# Interface mutations in a minibinder against YloU

## The starting interface

The starting design was a helical minibinder of 94 residues, modelled with its first and third helices against the alkaline shock family protein YloU from Pseudonocardiaceae. None of the binders was made or assayed, and all structures and effects on binding are predictions.

Target sequence: MSSQEIVEKLLAALREVPGLRAATPVIAPTSPWVPWDWDALAVDLGAQVVEVRVVATALPLPPLLDKATVMLSEVLRQHGFEAATLRIVVTDLDAAALRDETGTTPSGT

Starting binder sequence: SSRIDWFKKFLPFFKEHFERAQNGYAEEGNSAASAIMYLLAMGVEGLQKAADEVEKDLKSGKISKKEADKEADGLLSILWLFLSISDAVIDAAN

Here is the predicted structure of the unmutated complex.
């Protein structure tokens, strides 16, 4: 299975985690002239580390990240990447995540 | 909407993508894969310059939108080739 196909499987698994989406450029094209899934930019495949960058659209993060870890790790195991460390990076919080009335401070320093 | 305008906005993300791969393979001790990723990142920089020229020509009226879109399609094909090379390097590294 090619690296492109593995990335597609990872992205498909990520879509099964409501509250997380691929950290794609905000100006990602919707044009039909581009035959490629721009969400692939959120995935870096290495032999030692596989990094998946996400934006959170809901809180709390720990259960979302636990689910993502389970689903993405299974894809990696099925395709020969079980020796690699899975790294999930939350790069941003979407405005939808920030509407929580519990007093949670938005991400950032 | 102009294809070249859209294309220019995405090229930095592709350069960063190849630069991250370059750094990752360097840290893994895979200097051959790292070097190829570096060359792909430099290739994207070349695409940025070519895209800047197409945009200038479009805005000055030297070329039509149809001609600029055709130029953008050519640049995208080159980017597609870079991504295919990257995929092959990743496959070989595993």
């Amino acid at each position: 299975m090619s690296s492109q196909e593995i990335v597609e499987k990872l992205l498909a698994a990520l879509r099964e985690v409501p509250g997380l989406r691929a950290a794609t450029p905000v100006i990602a094209p919707t044009s039909p002239w581009v035959p490629w899934d721009w969400d692939a930019l959120a995935v870096d495949l290495g032999a030692q580390v596989v990094e998946v960058r996400v934006v959170a659209t809901a809180l709390p993060l720990p259960p979302l990240l636990d689910k993502a870890t389970v689903m993405l790790s299974e894809v990696l195991r099925q395709h020969g990447f079980e020796a690699a460390t899975l790294r999930i990076v939350v790069t941003d919080l979407d405005a939808a995540a920030l509407r929580d009335e519990t007093g949670t401070t938005p991400s950032g320093t | 909407s102009s294809r070249i305008d859209w294309f220019k906005k995405f090229l930095p993300f592709f350069k960063e993508h190849f630069e991250r791969a370059q750094n990752g393979y360097a840290e893994e001790g895979n200097s051959a894969a790292s070097a190829i990723m570096y060359l792909l990142a430099m290739g994207v920089e070349g695409l940025q310059k070519a895209a800047d020229e197409v945009e200038k020509d479009l805005k000055s009226g030297k070329i039509s939108k149809k001609e600029a879109d055709k130029e953008a399609d050519g640049l995208l094909s080159i980017l597609w080739l870079f991504l295919s090379i990257s995929d092959a390097v990743i496959d070989a590294a595993n």

Binder helix 1 lay along a nonpolar stretch of the target that included Pro25, Ile27, Pro29, Trp33, Trp36, Trp38 and Leu41, then continued toward target Asp44 and Gln48. Helix 3 met target Trp33, Val34 and Trp36, and its far end reached Ser2 and Ser3 at the target's N-terminus. Each trial mutated the best binder so far, called the reference, and was compared with it.

## The tryptophan-rich loop and its flanks

Trial 1 combined W6F, R20M and D87K. In helix 1, Trp6 had rested against target Pro29 and Trp38, and Arg20 had formed a salt bridge with target Asp44 beside Arg53. In helix 3, Asp87 had hydrogen-bonded to target Ser3. The combination was predicted to weaken binding. No reliable pose emerged, so the loss of polar pairings and the smaller ring remained only possible causes.

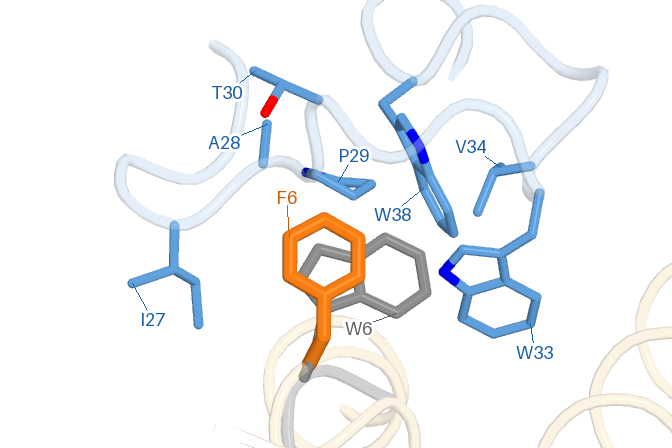
W6F is overlaid on the reference pose near target Pro29, Trp33 and Trp38, with the old side chain gray, the new one orange and target residues blue. In every panel, a dashed line is a polar contact in that particular model; the description keeps to bonds found in a majority of the models.

Trial 2 introduced H17S, E28D, L76D and D91F. Binder His17 had contacted target Leu41, and Glu28 had hydrogen-bonded to the backbone of target Ala47 and Gln48. On helix 3, Leu76 had touched target Trp33 and Val34, and Asp91 had hydrogen-bonded to target Ser3. The modelled interface deteriorated, and the binder could not be placed with confidence. A carboxylate beside nonpolar side chains may have been costly, as may a phenyl ring replacing a hydrogen-bond acceptor.

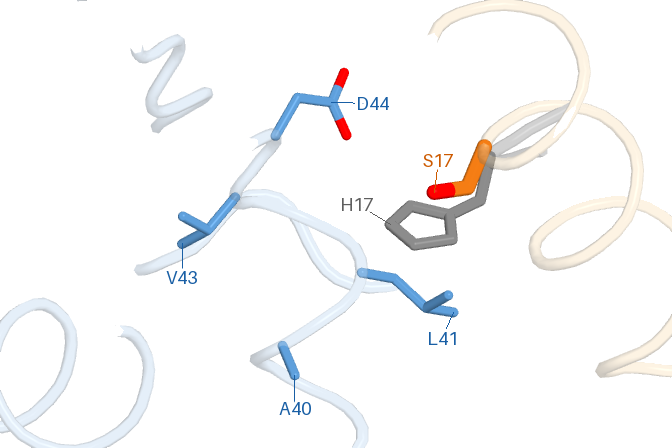
H17S is overlaid on the reference pose near target Leu41 and Asp44.

In trial 3, L76W enlarged the leucine beside target Trp33 and Val34, while D91L replaced the aspartate at target Ser2 and Ser3. The modelled interaction got weaker, with no dependable pose. Tryptophan might have crowded the loop, and a leucine side chain could not have kept the aspartate's hydrogen bonding.

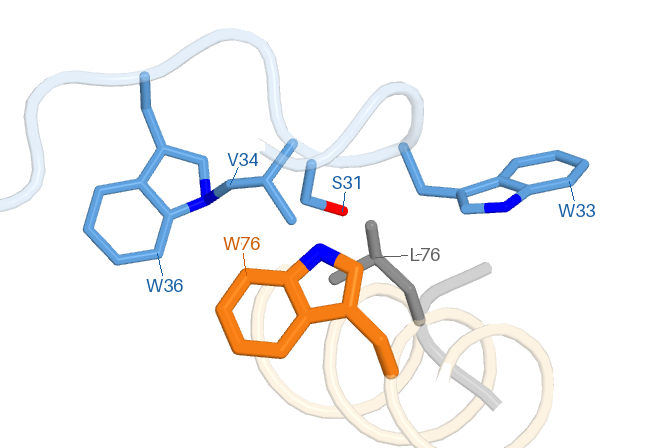
L76W is shown with target Ser31, Trp33, Val34 and Trp36.

Trial 4 comprised R20D, A72I and N94M. Binder Arg20 had paired with target Asp44, Ala72 had grazed target Trp33, and the terminal Asn94 had leaned on target Phe81. Predicted binding was about unchanged, and the mutations were not kept. The binder took a different pose in which none of the new residues held a steady target contact, so the result said little about their fit in the original arrangement.

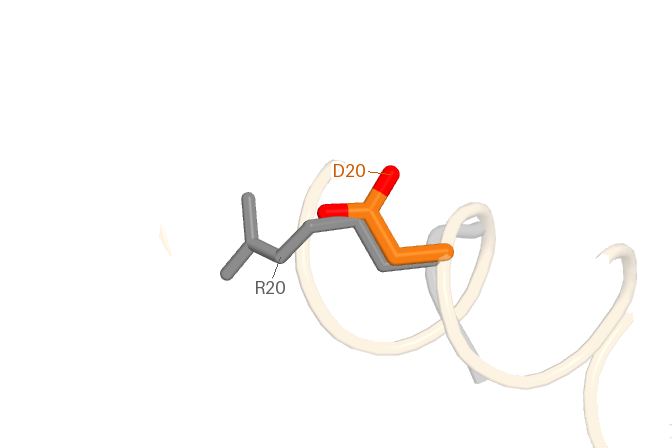
R20D is shown with the old binder overlaid on the new pose and no target residue near enough to draw.

Trial 5 made R3K, F14I and R20Q in helix 1. Binder Arg3 had lain against target Trp33, Phe14 among target Trp36, Trp38 and Leu41, and Arg20 beside target Asp44 and Arg53. These mutations were predicted to weaken binding. The pose was uncertain, but a shorter, branched isoleucine may have filled the aromatic site less well than phenylalanine.

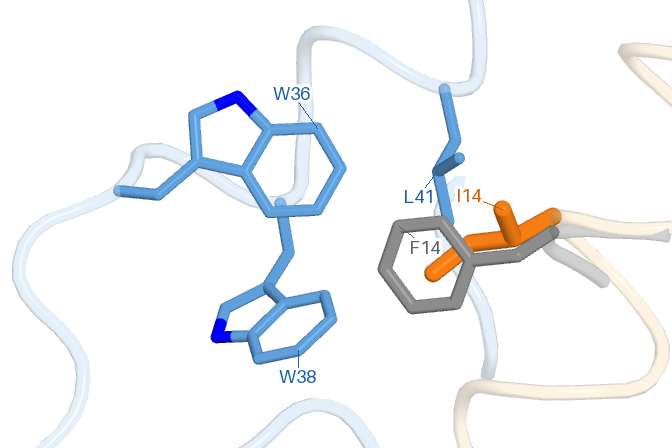
F14I is overlaid on the reference pose among target Trp36, Trp38 and Leu41.

Trial 6 paired W6I with E28Y, at opposite ends of helix 1. Binder Trp6 had touched target Pro29 and Trp38, while Glu28 had bonded to the target backbone at Ala47 and Gln48. The modelled interface improved, and this variant became the reference. Ile6 now met target Trp33, and Tyr28 rested on target Gln48 without the hydrogen bonds. A compact aliphatic residue may have let the helix settle better against the loop, although neither mutation was tried alone.

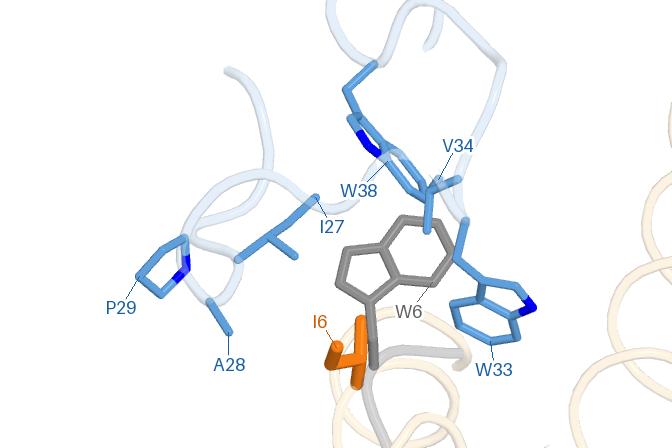
W6I is shown with target Pro29, Trp33, Val34 and Trp38.

## The nonpolar center and the polar rim

Trial 7 introduced F10N and R20N. Binder Phe10 had sat against target Val34, Trp36 and Trp38, and Arg20 had retained its salt bridge to target Asp44. The modelled interaction got much weaker, and no trustworthy pose was found. Burying a small polar amide among nonpolar side chains was a plausible cost, with the loss of the arginine perhaps adding to it.

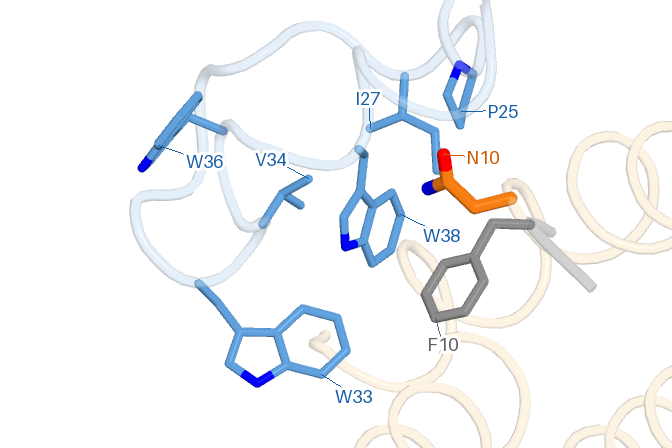
F10N is shown with target Val34, Trp36 and Trp38.

Trial 8 combined R3L, L76V and D91N. Binder Arg3 had contacted target Trp33, Leu76 had touched target Trp33 and Trp36, and Asp91 had hydrogen-bonded to the backbone and side chain of target Ser3. Binding was predicted to weaken greatly, and the binder's placement was unresolved. Valine may have been too short to reach the rings. Because target Ser3 lay at the start of a helix, where backbone NH groups favor a nearby negative charge, neutralizing the aspartate may also have mattered.

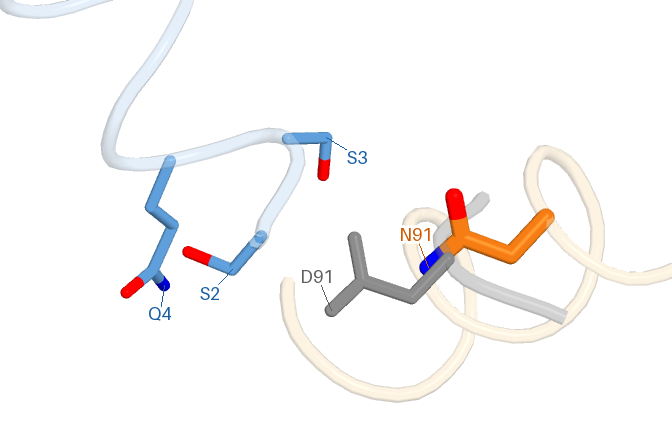
D91N is shown with target Ser2, Ser3 and Gln4.

Trial 9 made F10M, A21R and Y28E, the last restoring the starting residue. Binder Phe10 had contacted target Val34, Trp36 and Trp38, Ala21 had lacked a steady partner, and Tyr28 had touched target Gln48. The modelled interface improved greatly, and all three mutations passed into the reference. Met10 lay against target Val34 and Trp38, while Glu28 stayed on target Gln48. Arg21 reached along target Asp44 to hydrogen-bond with the backbone of target Leu45, and binder Asn94 gained hydrogen bonds to target Ser3 and the Leu45 backbone. The arginine's reach and the methionine's flexibility could both have contributed.

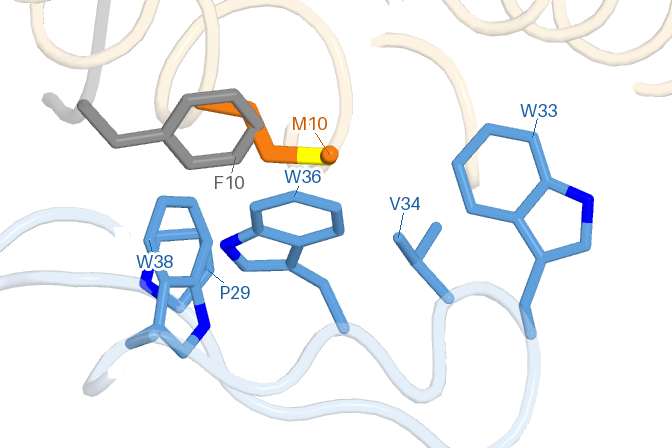
F10M is shown with target Pro29, Val34, Trp36 and Trp38.

In trial 10, H17N, R21Y and L76S replaced the histidine on target Leu41, the arginine at target Asp44 and Leu45, and the leucine on target Trp33. The modelled interaction became far weaker, leaving no reliable pose. Tyrosine was probably a poor substitute for arginine's flexible hydrogen-bond donor, and serine offered little nonpolar surface to the tryptophan.

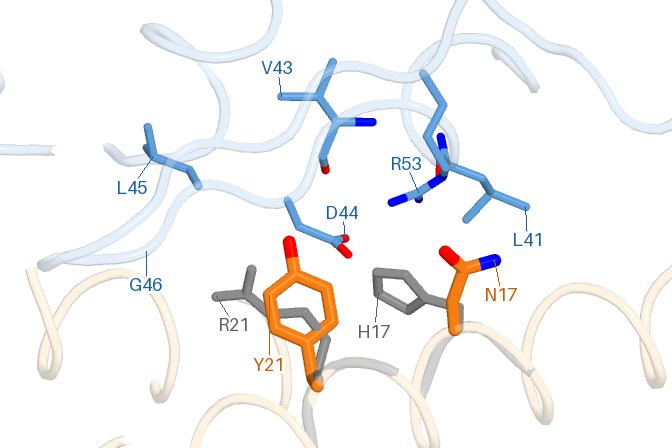
R21Y and H17N are overlaid on the reference pose near target Leu41, Asp44 and Leu45.

Trial 11 paired R3K with M10R. Binder Arg3 had lain on target Trp33, and Met10 against target Val34 and Trp38. The pair was predicted to weaken binding sharply. Both new residues kept the same partners, so the contacts alone did not explain the result. One possibility was the cost of holding a charge in the nonpolar surroundings of binder position 10.

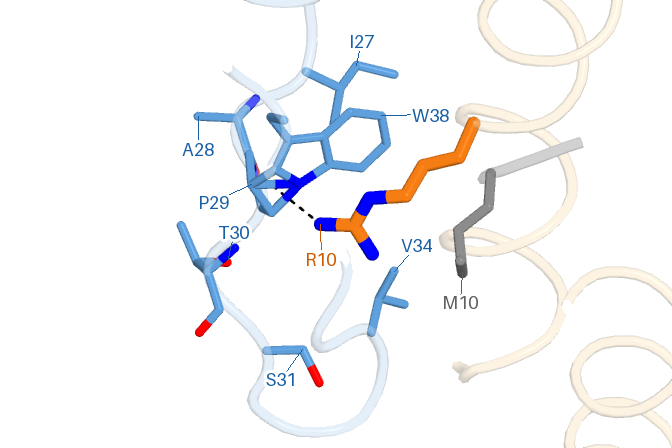
M10R is shown with target Pro29, Val34 and Trp38.

## The middle of helix 1 and the face of helix 3

Trial 12 combined F13P, A32I, D73E and D87N. Binder Phe13 had contacted target Pro25 and Trp38, while Ala32 in helix 2 had made no steady target contact. In helix 3, Asp73 had hydrogen-bonded to target Trp33, and Asp87 had brushed target Gln4. The modelled interaction got stronger, making this variant the reference. Pro13 kept the phenylalanine's partners, and Ile32 stayed out of the interface. Glu73 lay against target Trp33 without the hydrogen bond, and Asn87 met target Gln4 more fully. Closer packing along helix 3 may have helped. Proline usually strains a helix, and its presence in this group did not show that it was itself beneficial.

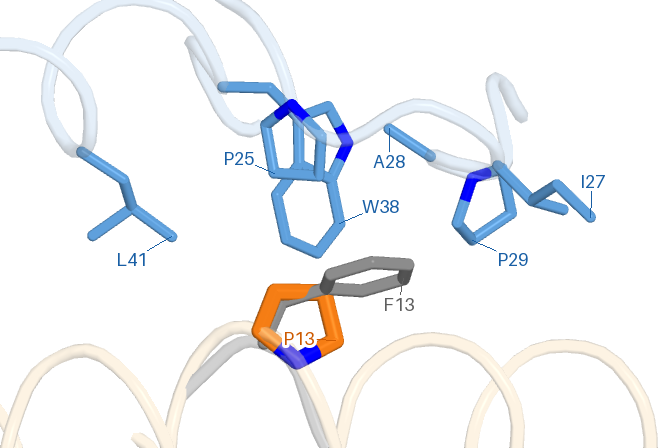
F13P is shown with target Pro25, Ile27 and Trp38.

Trial 13 introduced H17N and L76Y, where the old side chains had touched target Leu41 and Trp33, respectively. The modelled interface deteriorated markedly. Asn17 still met target Leu41, but Tyr76 contacted target Val34 in place of Trp33, and binder Lys9 lost its contact with target Pro29. A new salt bridge between binder Arg21 and target Asp44 did not compensate. The larger tyrosine may have disturbed the fit of the loop, although the asparagine could also have been responsible.

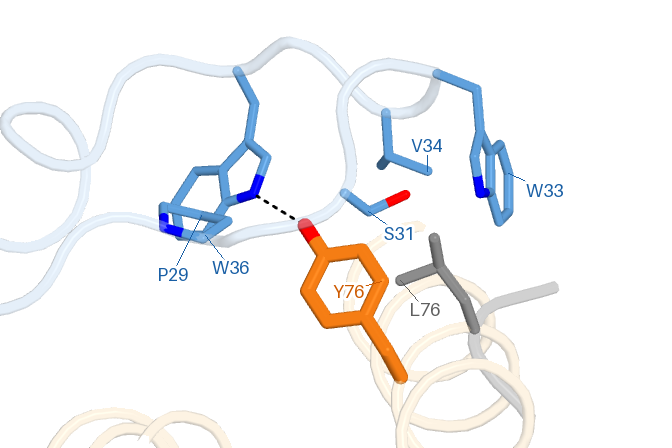
L76Y is shown with target Pro29, Trp33, Val34 and Trp36.

Trial 14 comprised R21G, E28K, L76E and W80F. In helix 1, Arg21 had engaged target Asp44 and Leu45, and Glu28 had touched target Gln48. In helix 3, Leu76 had covered target Trp33, and Trp80 had met target Val34 and Trp36. Predicted binding weakened greatly, and no pose could be assigned with confidence. Glycine removed the side chain that had reached the target backbone, while the helix 3 mutations probably reduced nonpolar cover of the loop.

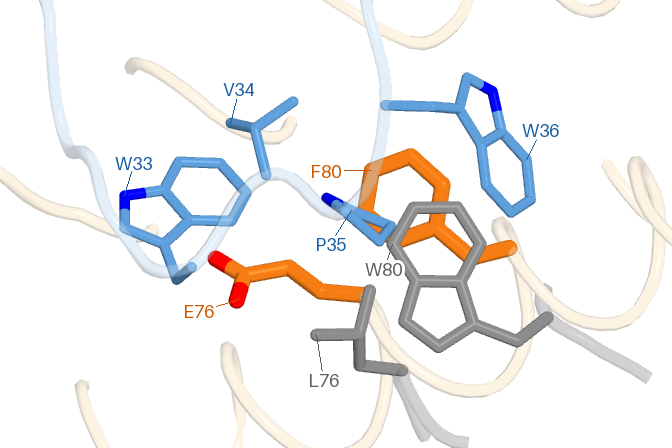
W80F and L76E are shown with target Trp33, Val34, Pro35 and Trp36.

In trial 15, R21Q and E28Q put neutral amides in place of the arginine at target Asp44 and Leu45 and the glutamate at target Gln48. The modelled interaction got much weaker. Gln21 hydrogen-bonded to target Asp44 but not to the Leu45 backbone, and Gln28 only skimmed target Gln48. This suggested that arginine's length and charge were hard to replace, though the looser contact at binder position 28 may have shared in the loss.

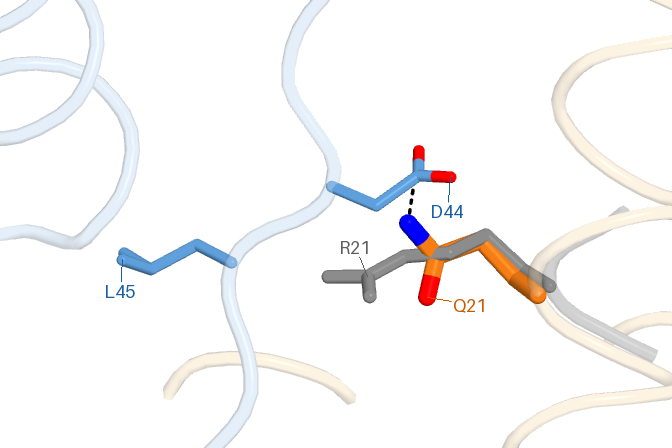
R21Q is shown with target Asp44 and Leu45.

Trial 16 made the adjacent mutations P13Q and F14H. Binder Pro13 had touched target Pro25 and Trp38, and Phe14 had nestled among target Trp36, Trp38 and Leu41. The modelled interface deteriorated severely, with no dependable pose. Both mutations brought polar groups to a hydrophobic surface, where they would probably have shed water without finding good hydrogen-bond partners.

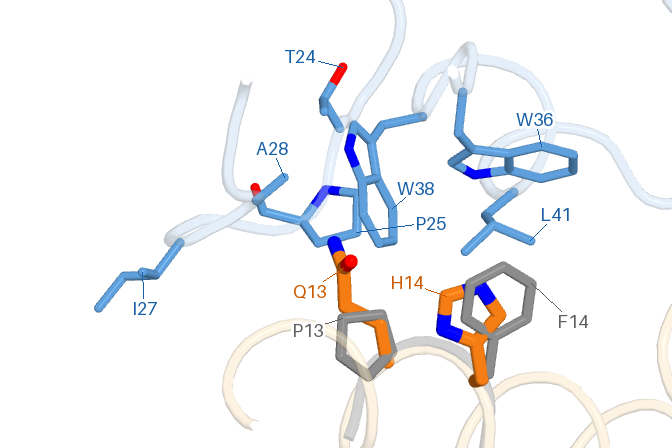
F14H and P13Q are overlaid on the reference pose near target Pro25, Trp36, Trp38 and Leu41.

## The complete interface

The best design was the variant from trial 12, which differed from the start by W6I, F10M, F13P, A21R, A32I, D73E and D87N. Its interface was modelled with confidence, and it was predicted to bind far more strongly than the starting design.

Final binder sequence: SSRIDIFKKMLPPFKEHFERRQNGYAEEGNSIASAIMYLLAMGVEGLQKAADEVEKDLKSGKISKKEADKEAEGLLSILWLFLSISNAVIDAAN

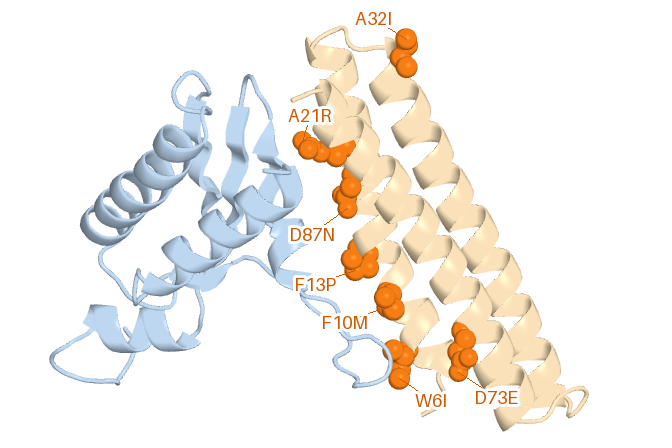
The whole final complex is shown with the target pale blue, the binder pale orange and the side chains that differ from the start as orange spheres.

The predictions favored a nonpolar binder face against target Trp33, Val34, Trp36, Trp38 and Leu41. On helix 1, this meant compact Ile6, flexible Met10 and aromatic Phe14, flanked by Pro13 and His17. On helix 3, it meant a medium-sized aliphatic Leu76 beside Trp80 and Leu83. At the rim, the predictions favored polar side chains able to reach the target backbone: a long donor, Arg21, for target Leu45, an acidic Asp91 for target Ser3, and the amide of Asn94 for target Leu45 and Ala47.

Because mutations always came in groups, preferences at single positions remained inferences. The predictions disfavored variants with polar or charged residues at binder position 10, replacements for Arg3, Phe14, His17 or Arg21, or no carboxylate at position 91. Most consistently, they favored keeping leucine at binder position 76, since every variant with a smaller, acidic or aromatic residue there was predicted to bind more weakly.